# An antibody Fv against the flagellar protein FliT

The starting design was an antibody Fv, made of VH and VL chains, set against a largely helical surface of FliT from the Terrabacteria group. All structures and binding outcomes described here were computed, and none was measured. Residues are numbered sequentially along each chain, and those without a VH or VL label belong to the target.

Target: MSSDLDNLKMTYNRIYEVSLQIGQLIDRKLYSELVTFMNKKDQLLNEAGVLIEKLREKNEDVQSLTEICTKIQQQEQANIIALTSIRDEIKKELTKASKNTKLISAYSNTELKQGNILDYRQ

Starting design: VH: QVQLVESGPGRVKPSQTLSLTCTVSGDSISNSDNWWNWIRQPAGKELEWIGRINYKGITYYNPSLKSRVTISVDRSKNEFSLTLNSVTAADTAVYFCGRSKRGSSIDYWGQGTLVTVSS VL: AIQMTQSPSTLSASVGDRVTITCRASQDVVTFLAWYQQKPGKAPKLLIYDADKLQSGVPTRFSGSGSGTEFTLTISSLQPDDFASYYCQQYLVFWTFGRGTKVEIK

Predicted complex (target, then binder):
Amino acid sequence: MSSDLDNLKMTYNRIYEVSLQIGQLIDRKLYSELVTFMNKKDQLLNEAGVLIEKLREKNEDVQSLTEICTKIQQQEQANIIALTSIRDEIKKELTKASKNTKLISAYSNTELKQGNILDYRQ
Amino acid sequence: QVQLVESGPGRVKPSQTLSLTCTVSGDSISNSDNWWNWIRQPAGKELEWIGRINYKGITYYNPSLKSRVTISVDRSKNEFSLTLNSVTAADTAVYFCGRSKRGSSIDYWGQGTLVTVSS
Amino acid sequence: AIQMTQSPSTLSASVGDRVTITCRASQDVVTFLAWYQQKPGKAPKLLIYDADKLQSGVPTRFSGSGSGTEFTLTISSLQPDDFASYYCQQYLVFWTFGRGTKVEIK
């Protein structure tokens, strides 16, 4: 009974640590390593789910977990914001590159047309 | 050229509060890339990271000390401080302040100051 | 917390020896690993950061390697100035240090 609650606290502390580690990997742009840590987080979330069901069946009070759950939620939100910002930055750079390519192509075509006109007048 | 200097009392009585200040020169506490750390080393024992703070006052603490520790920053004085409550003989150590860049190791350390907890 | 295990705890060596110190992390710390040198009565000095990058002003006889959970510090030819204690440190989460390796004169 208290063992299941203690195990859930330990699992939540581990989830918080992994969420912080994920934040560091995002900040350093270490995306290949990120998948490994996200899988670890998913495994820990599954473990927490099992313990939550055991505590619910026993109708145990879990209000002592509010603080750590809030910390996890805050860090996860920060991680999502950071990833969204990177995604938006990548989209903006791809859009800018596409516009530059179109401008270069249009300018080259205009110069070619101007050159052909000049040759014709010759 | 970055220098960190710890200051504070060398002796604190058990159950009282340990307070230290680190004065920074050659760099700014307001630099958004920098984190300001406290580390301690008991005689003959390992280094222990206590926690860190940035210019916005965002803190991270060693979980084993979190209930007793507060770190604060004073941007106008270019200083940061450590408060450790309810000290015991186990808190006797050399206390260092240190700079780290975001997501990195400690590249500048103060010389350290010995704090003895005794009656 | 991520525990850092250093070996050996003490190492006796002579000037000119190749010295290798190992550090094992209890969890994957990727390359978030630093090495420090500390002499008695002095603050630690950063030697290696990000597992294998030499800090500015540190002699090239110092090198680091490893990733994940196993890391080494190597001193290719020990000099008199290198007799000191050496610490590894992870900084991926809640920064922790190894217990140190004392390199002594043989």

VL supplied most of the contacts. In CDR-L1, VL Asp28 and Val30 rested on Phe37, while VL Phe32 lay against Gln24, Leu25, Arg28 and Leu30. CDR-L3 ran across Leu20, Gln21 and Gln24, hydrogen-bonding to the last through its backbone. Two salt bridges joined VL Asp50 to Arg28 and VH Arg102 to Asp27.

## 1. VL F32Y, Y91R and L92D

For VL F32Y, Y91R and L92D together, the predicted verdict was much weaker binding. The variant had no reliable pose, so its contacts could not be read. VL Leu92 had packed against Gln21, Gln24 and Phe37, and burying aspartate there could be costly, but the three mutations could not be judged separately.

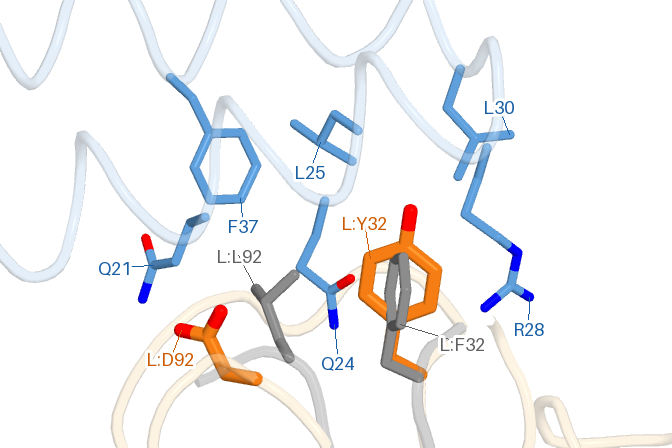
VL F32Y and L92D are overlaid on the earlier pose near Gln24, Leu25 and Phe37, with old side chains gray, new ones orange and target residues blue. Dashes in these pictures mark polar contacts in a single prediction; the text counts only contacts that most of the models share.

## 2. VH R102K and G103R, VL V30L

Combining VH R102K and G103R with VL V30L pushed predicted binding sharply downward. No dependable placement emerged. In CDR-H3, VH Gly103 had grazed Gln24 and Arg28, so arginine might have brought crowding and charge repulsion. Leucine might equally have overfilled the space VL Val30 occupied against Glu33 and Phe37.

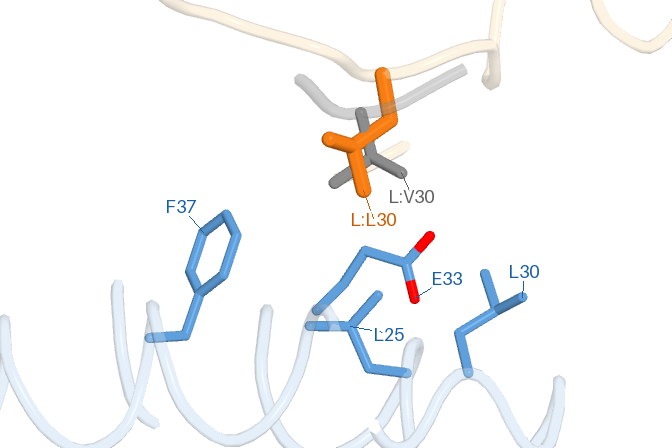
VL V30L is shown with Leu25, Leu30, Glu33 and Phe37.

## 3. VH R102P, VL D28L and F32E

On this prediction, VH R102P with VL D28L and F32E would make binding far weaker. The pose became uncertain. Proline could not form the salt bridge to Asp27, and glutamate put a charge where an aromatic ring had covered two leucines. Either was a plausible cause, and the effect of VL Leu28 remained unknown.

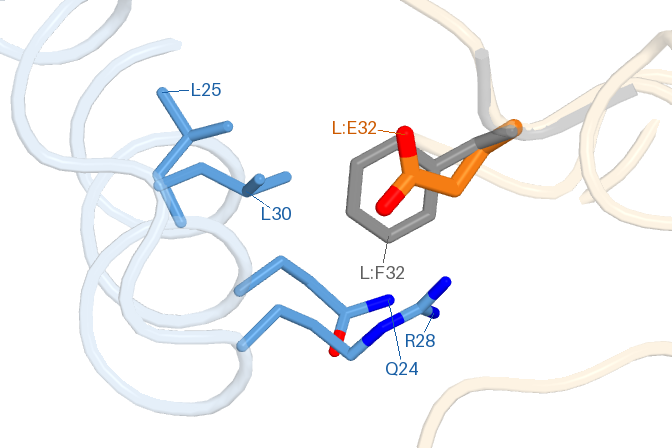
VL F32E is overlaid on the earlier pose beside Gln24, Leu25, Arg28 and Leu30.

## 4. VL F32W

The model suggested that VL F32W greatly hindered recognition. This mutation alone left no trustworthy pose. Tryptophan is also aromatic, so the likeliest inference was that its larger ring system did not fit the site phenylalanine had filled among Gln24, Leu25, Arg28 and Leu30.

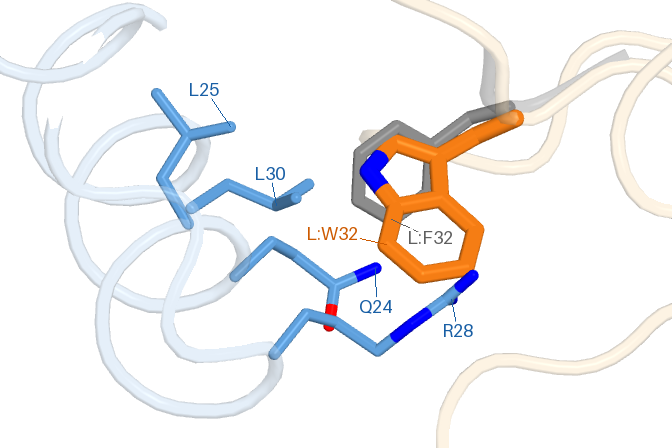
VL F32W is overlaid on the earlier pose among Gln24, Leu25, Arg28 and Leu30.

## 5. VH S104Y

Against the best design so far, VH S104Y was predicted to give a better binder. The CDR-H3 serine had scarcely reached Arg28, whereas tyrosine both packed against it and hydrogen-bonded to it. An aromatic ring with a polar tip suits arginine's long stem and flat, charged end, which probably explained the gain. The mutation was carried forward.

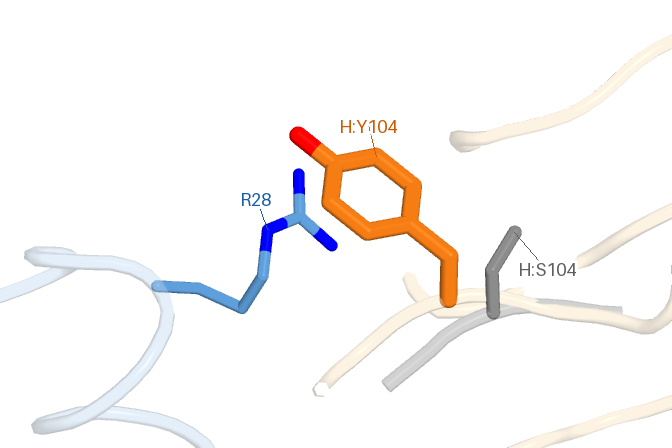
VH S104Y is shown beside Arg28.

## 6. VH R102K

For VH R102K, the predicted verdict was little difference. Lysine still packed against Asp27 but lost the salt bridge, suggesting that this ion pair contributed little. It also shifted suspicion in step 2 toward the other two mutations. VH Arg102 was retained.

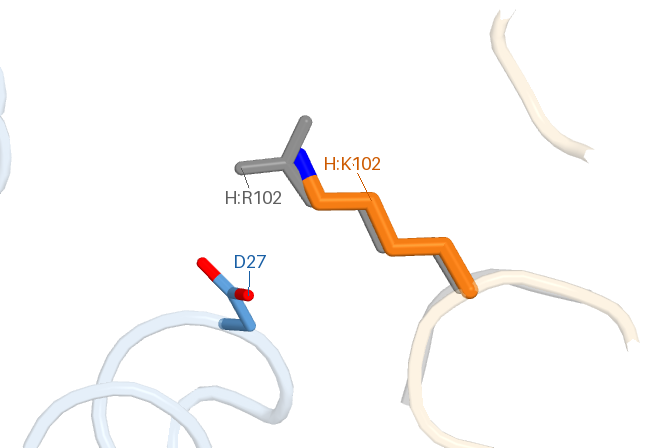
VH R102K is shown beside Asp27.

## 7. VL V93G

VL V93G moved predicted binding upward. Valine had packed against Leu20 and Gln21, while glycine only brushed these and Glu17. However, neighbouring VL Phe94 gained packing on Tyr16 and a backbone hydrogen bond to Glu17, and VH Tyr60 reached Gln75. Removing the side chain apparently let the binder settle more closely. This became the best design so far.

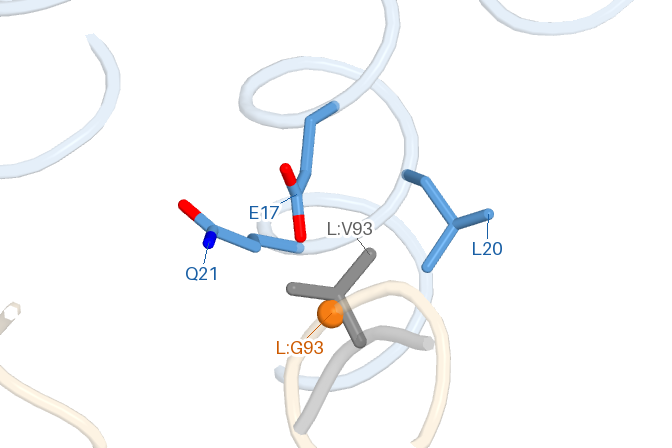
VL V93G is shown with Glu17, Leu20 and Gln21.

## 8. VH G103S, VL T31K and L92F

By this calculation, VH G103S with VL T31K and L92F would make binding stronger. VH Ser103 exchanged glycine's backbone hydrogen bond to Arg28 for a hydrogen bond to Asp27 and packing against Gln24, Asp27 and Arg28. VL Phe92 kept leucine's packing partners, added Leu25 and formed a backbone hydrogen bond to Gln21. VL position 31 made no lasting contact before or after.

A small hydroxyl beside a carboxylate and a broader ring on a hydrophobic patch both made chemical sense, but neither was tested alone. All three mutations were carried forward.

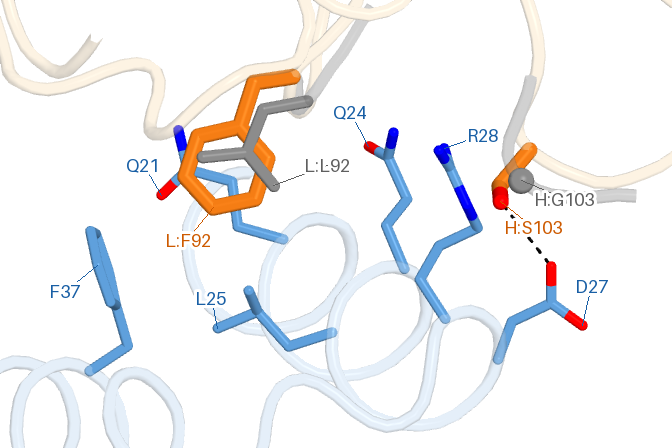
VL L92F and VH G103S are shown with Gln21, Gln24, Leu25, Asp27, Arg28 and Phe37.

## 9. VL F32Y, Y91V and G93E

The model indicated that VL F32Y, Y91V and G93E together severely impaired recognition. No convincing pose remained. VL Tyr91 and Gly93 had both bonded to Gln24 through their backbones, and new side chains might have displaced that stretch of loop. F32Y had also appeared in step 1, but again was not isolated.

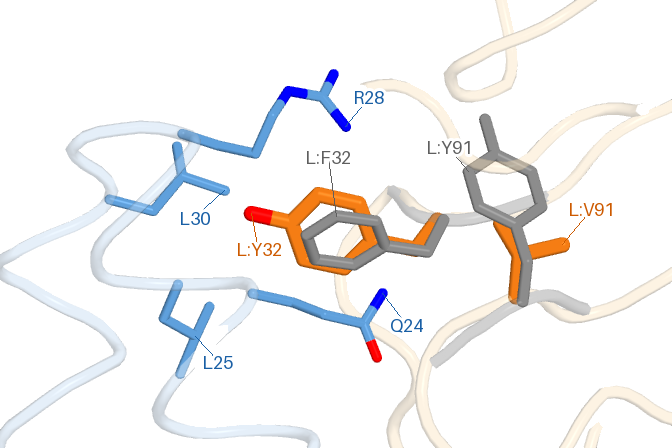
VL F32Y and Y91V are overlaid on the earlier pose near Gln24, Leu25, Arg28 and Leu30.

## 10. VH T59I and S103G, VL G93D

Relative to the best design so far, VH T59I and S103G with VL G93D were predicted to leave a far poorer binder. Its placement was unresolved. The VH mutations removed hydroxyls from residues that had hydrogen-bonded to Lys71 and Asp27. Earlier designs had tolerated VH Gly103, so aspartate at VL 93, near acidic Glu17, seemed a likelier culprit, though unproven.

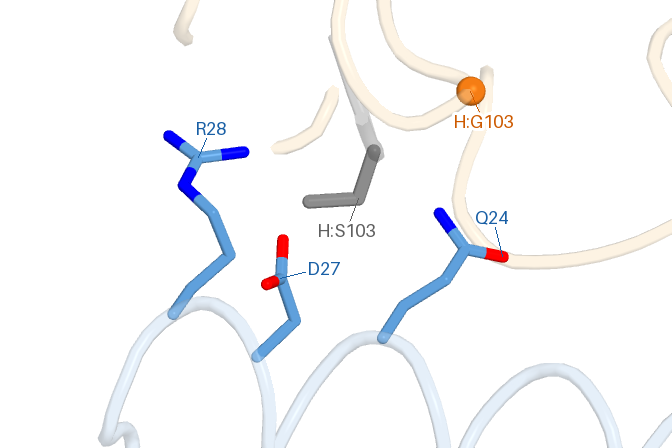
VH S103G is overlaid on the earlier pose beside Gln24, Asp27 and Arg28.

## 11. VH T59S

For VH T59S, the prediction was essentially no change. This CDR-H2 residue kept its backbone hydrogen bond to Lys71 and lost the side-chain one, which therefore seemed dispensable. VH Thr59 stayed.

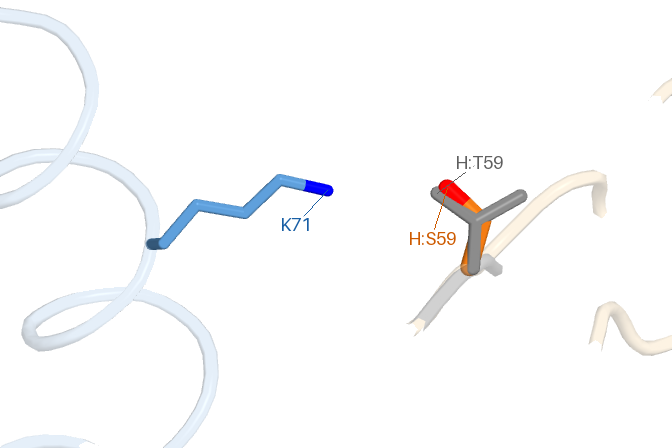
VH T59S is shown beside Lys71.

## 12. VL Y91W

VL Y91W drove predicted binding steeply downward. Tryptophan preserved the backbone bond to Gln24 and added packing on Arg28. But VH Tyr104 lost its hydrogen bond to Arg28, VH Ser103 its packing on Gln24, and VL Val30 its packing on Phe37. The larger ring seemed to win one contact by disturbing several others.

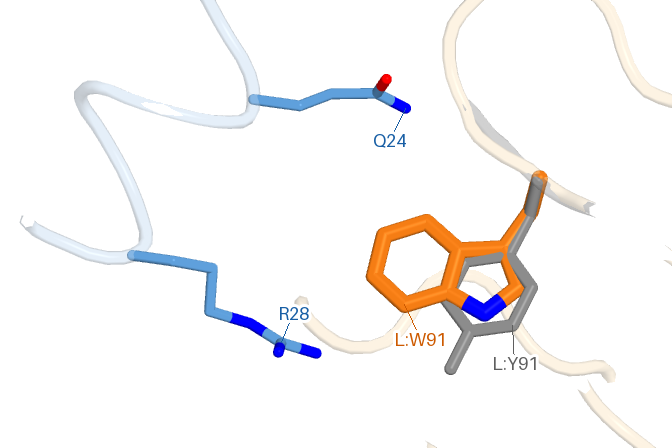
VL Y91W is shown with Gln24 and Arg28.

## 13. VL D50H

As modelled, VL D50H would make binding much weaker. The CDR-L2 aspartate had formed a salt bridge with Arg28, whereas histidine, usually uncharged, only skimmed Arg28 and Leu30. Unlike the ion pair in step 6, this one appeared to matter greatly.

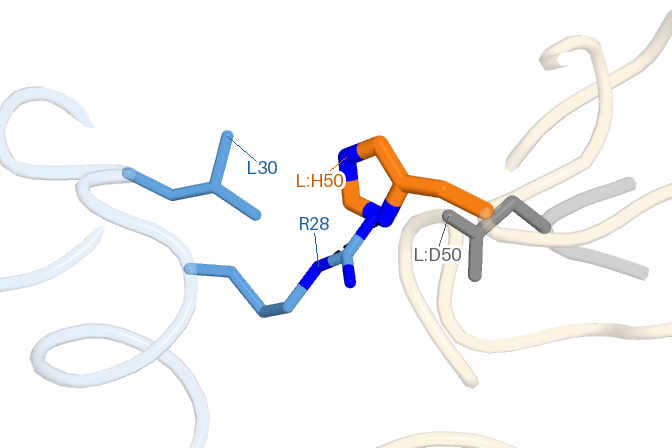
VL D50H is shown with Arg28 and Leu30.

## 14. VL G93F

The model suggested that VL G93F strongly hindered recognition. Glycine had bonded to Gln24 through its backbone, but with phenylalanine no credible pose was found. Together with step 7, this implied very little room between the loop and the helix.

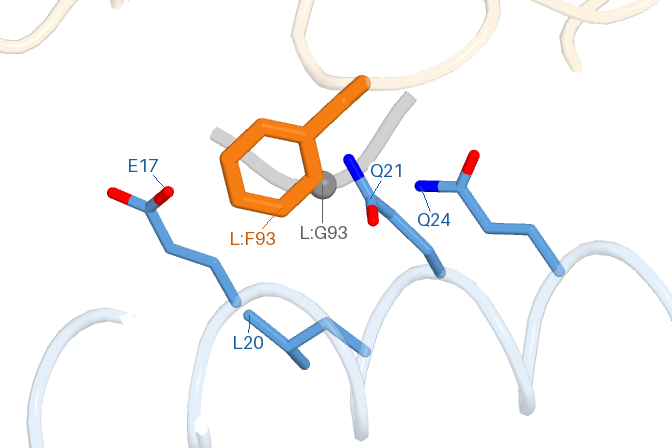
VL G93F is shown with Glu17, Leu20, Gln21 and Gln24.

## The resulting design

The best design overall came from step 8 and carried VH G103S and S104Y with VL T31K, L92F and V93G. It was predicted to bind far better than the start, with a confidently modelled interface.

Final design: VH: QVQLVESGPGRVKPSQTLSLTCTVSGDSISNSDNWWNWIRQPAGKELEWIGRINYKGITYYNPSLKSRVTISVDRSKNEFSLTLNSVTAADTAVYFCGRSKRSYSIDYWGQGTLVTVSS VL: AIQMTQSPSTLSASVGDRVTITCRASQDVVKFLAWYQQKPGKAPKLLIYDADKLQSGVPTRFSGSGSGTEFTLTISSLQPDDFASYYCQQYFGFWTFGRGTKVEIK

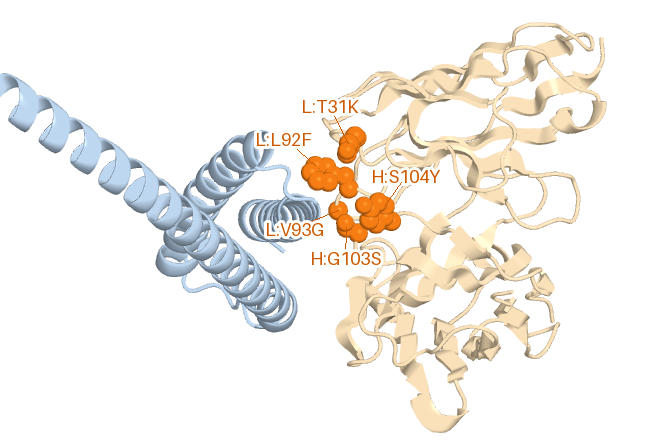
The final complex is shown with the target pale blue, the binder pale orange and side chains that differ from the start as orange spheres.

## What FliT wants from a binder

The predictions favored an interface centred on Gln24 and Arg28. Arg28 was best served by a carboxylate at VL 50 and a tyrosine at VH 104, and Gln24 by the backbone of VL Tyr91 and Gly93. Phenylalanines at VL 32, 92 and 94 covered the surface from Leu30 and Phe37 to Tyr16 and Leu20, and VH Ser103 met Asp27, although the individual worth of VL Phe92 and VH Ser103 was not established.

Conservative substitutions were tolerated at VH 59 and 102. The predictions argued against tryptophan at VL 32 or 91, against losing the charge at VL 50, and against bulk at VL 93, where having no side chain served best.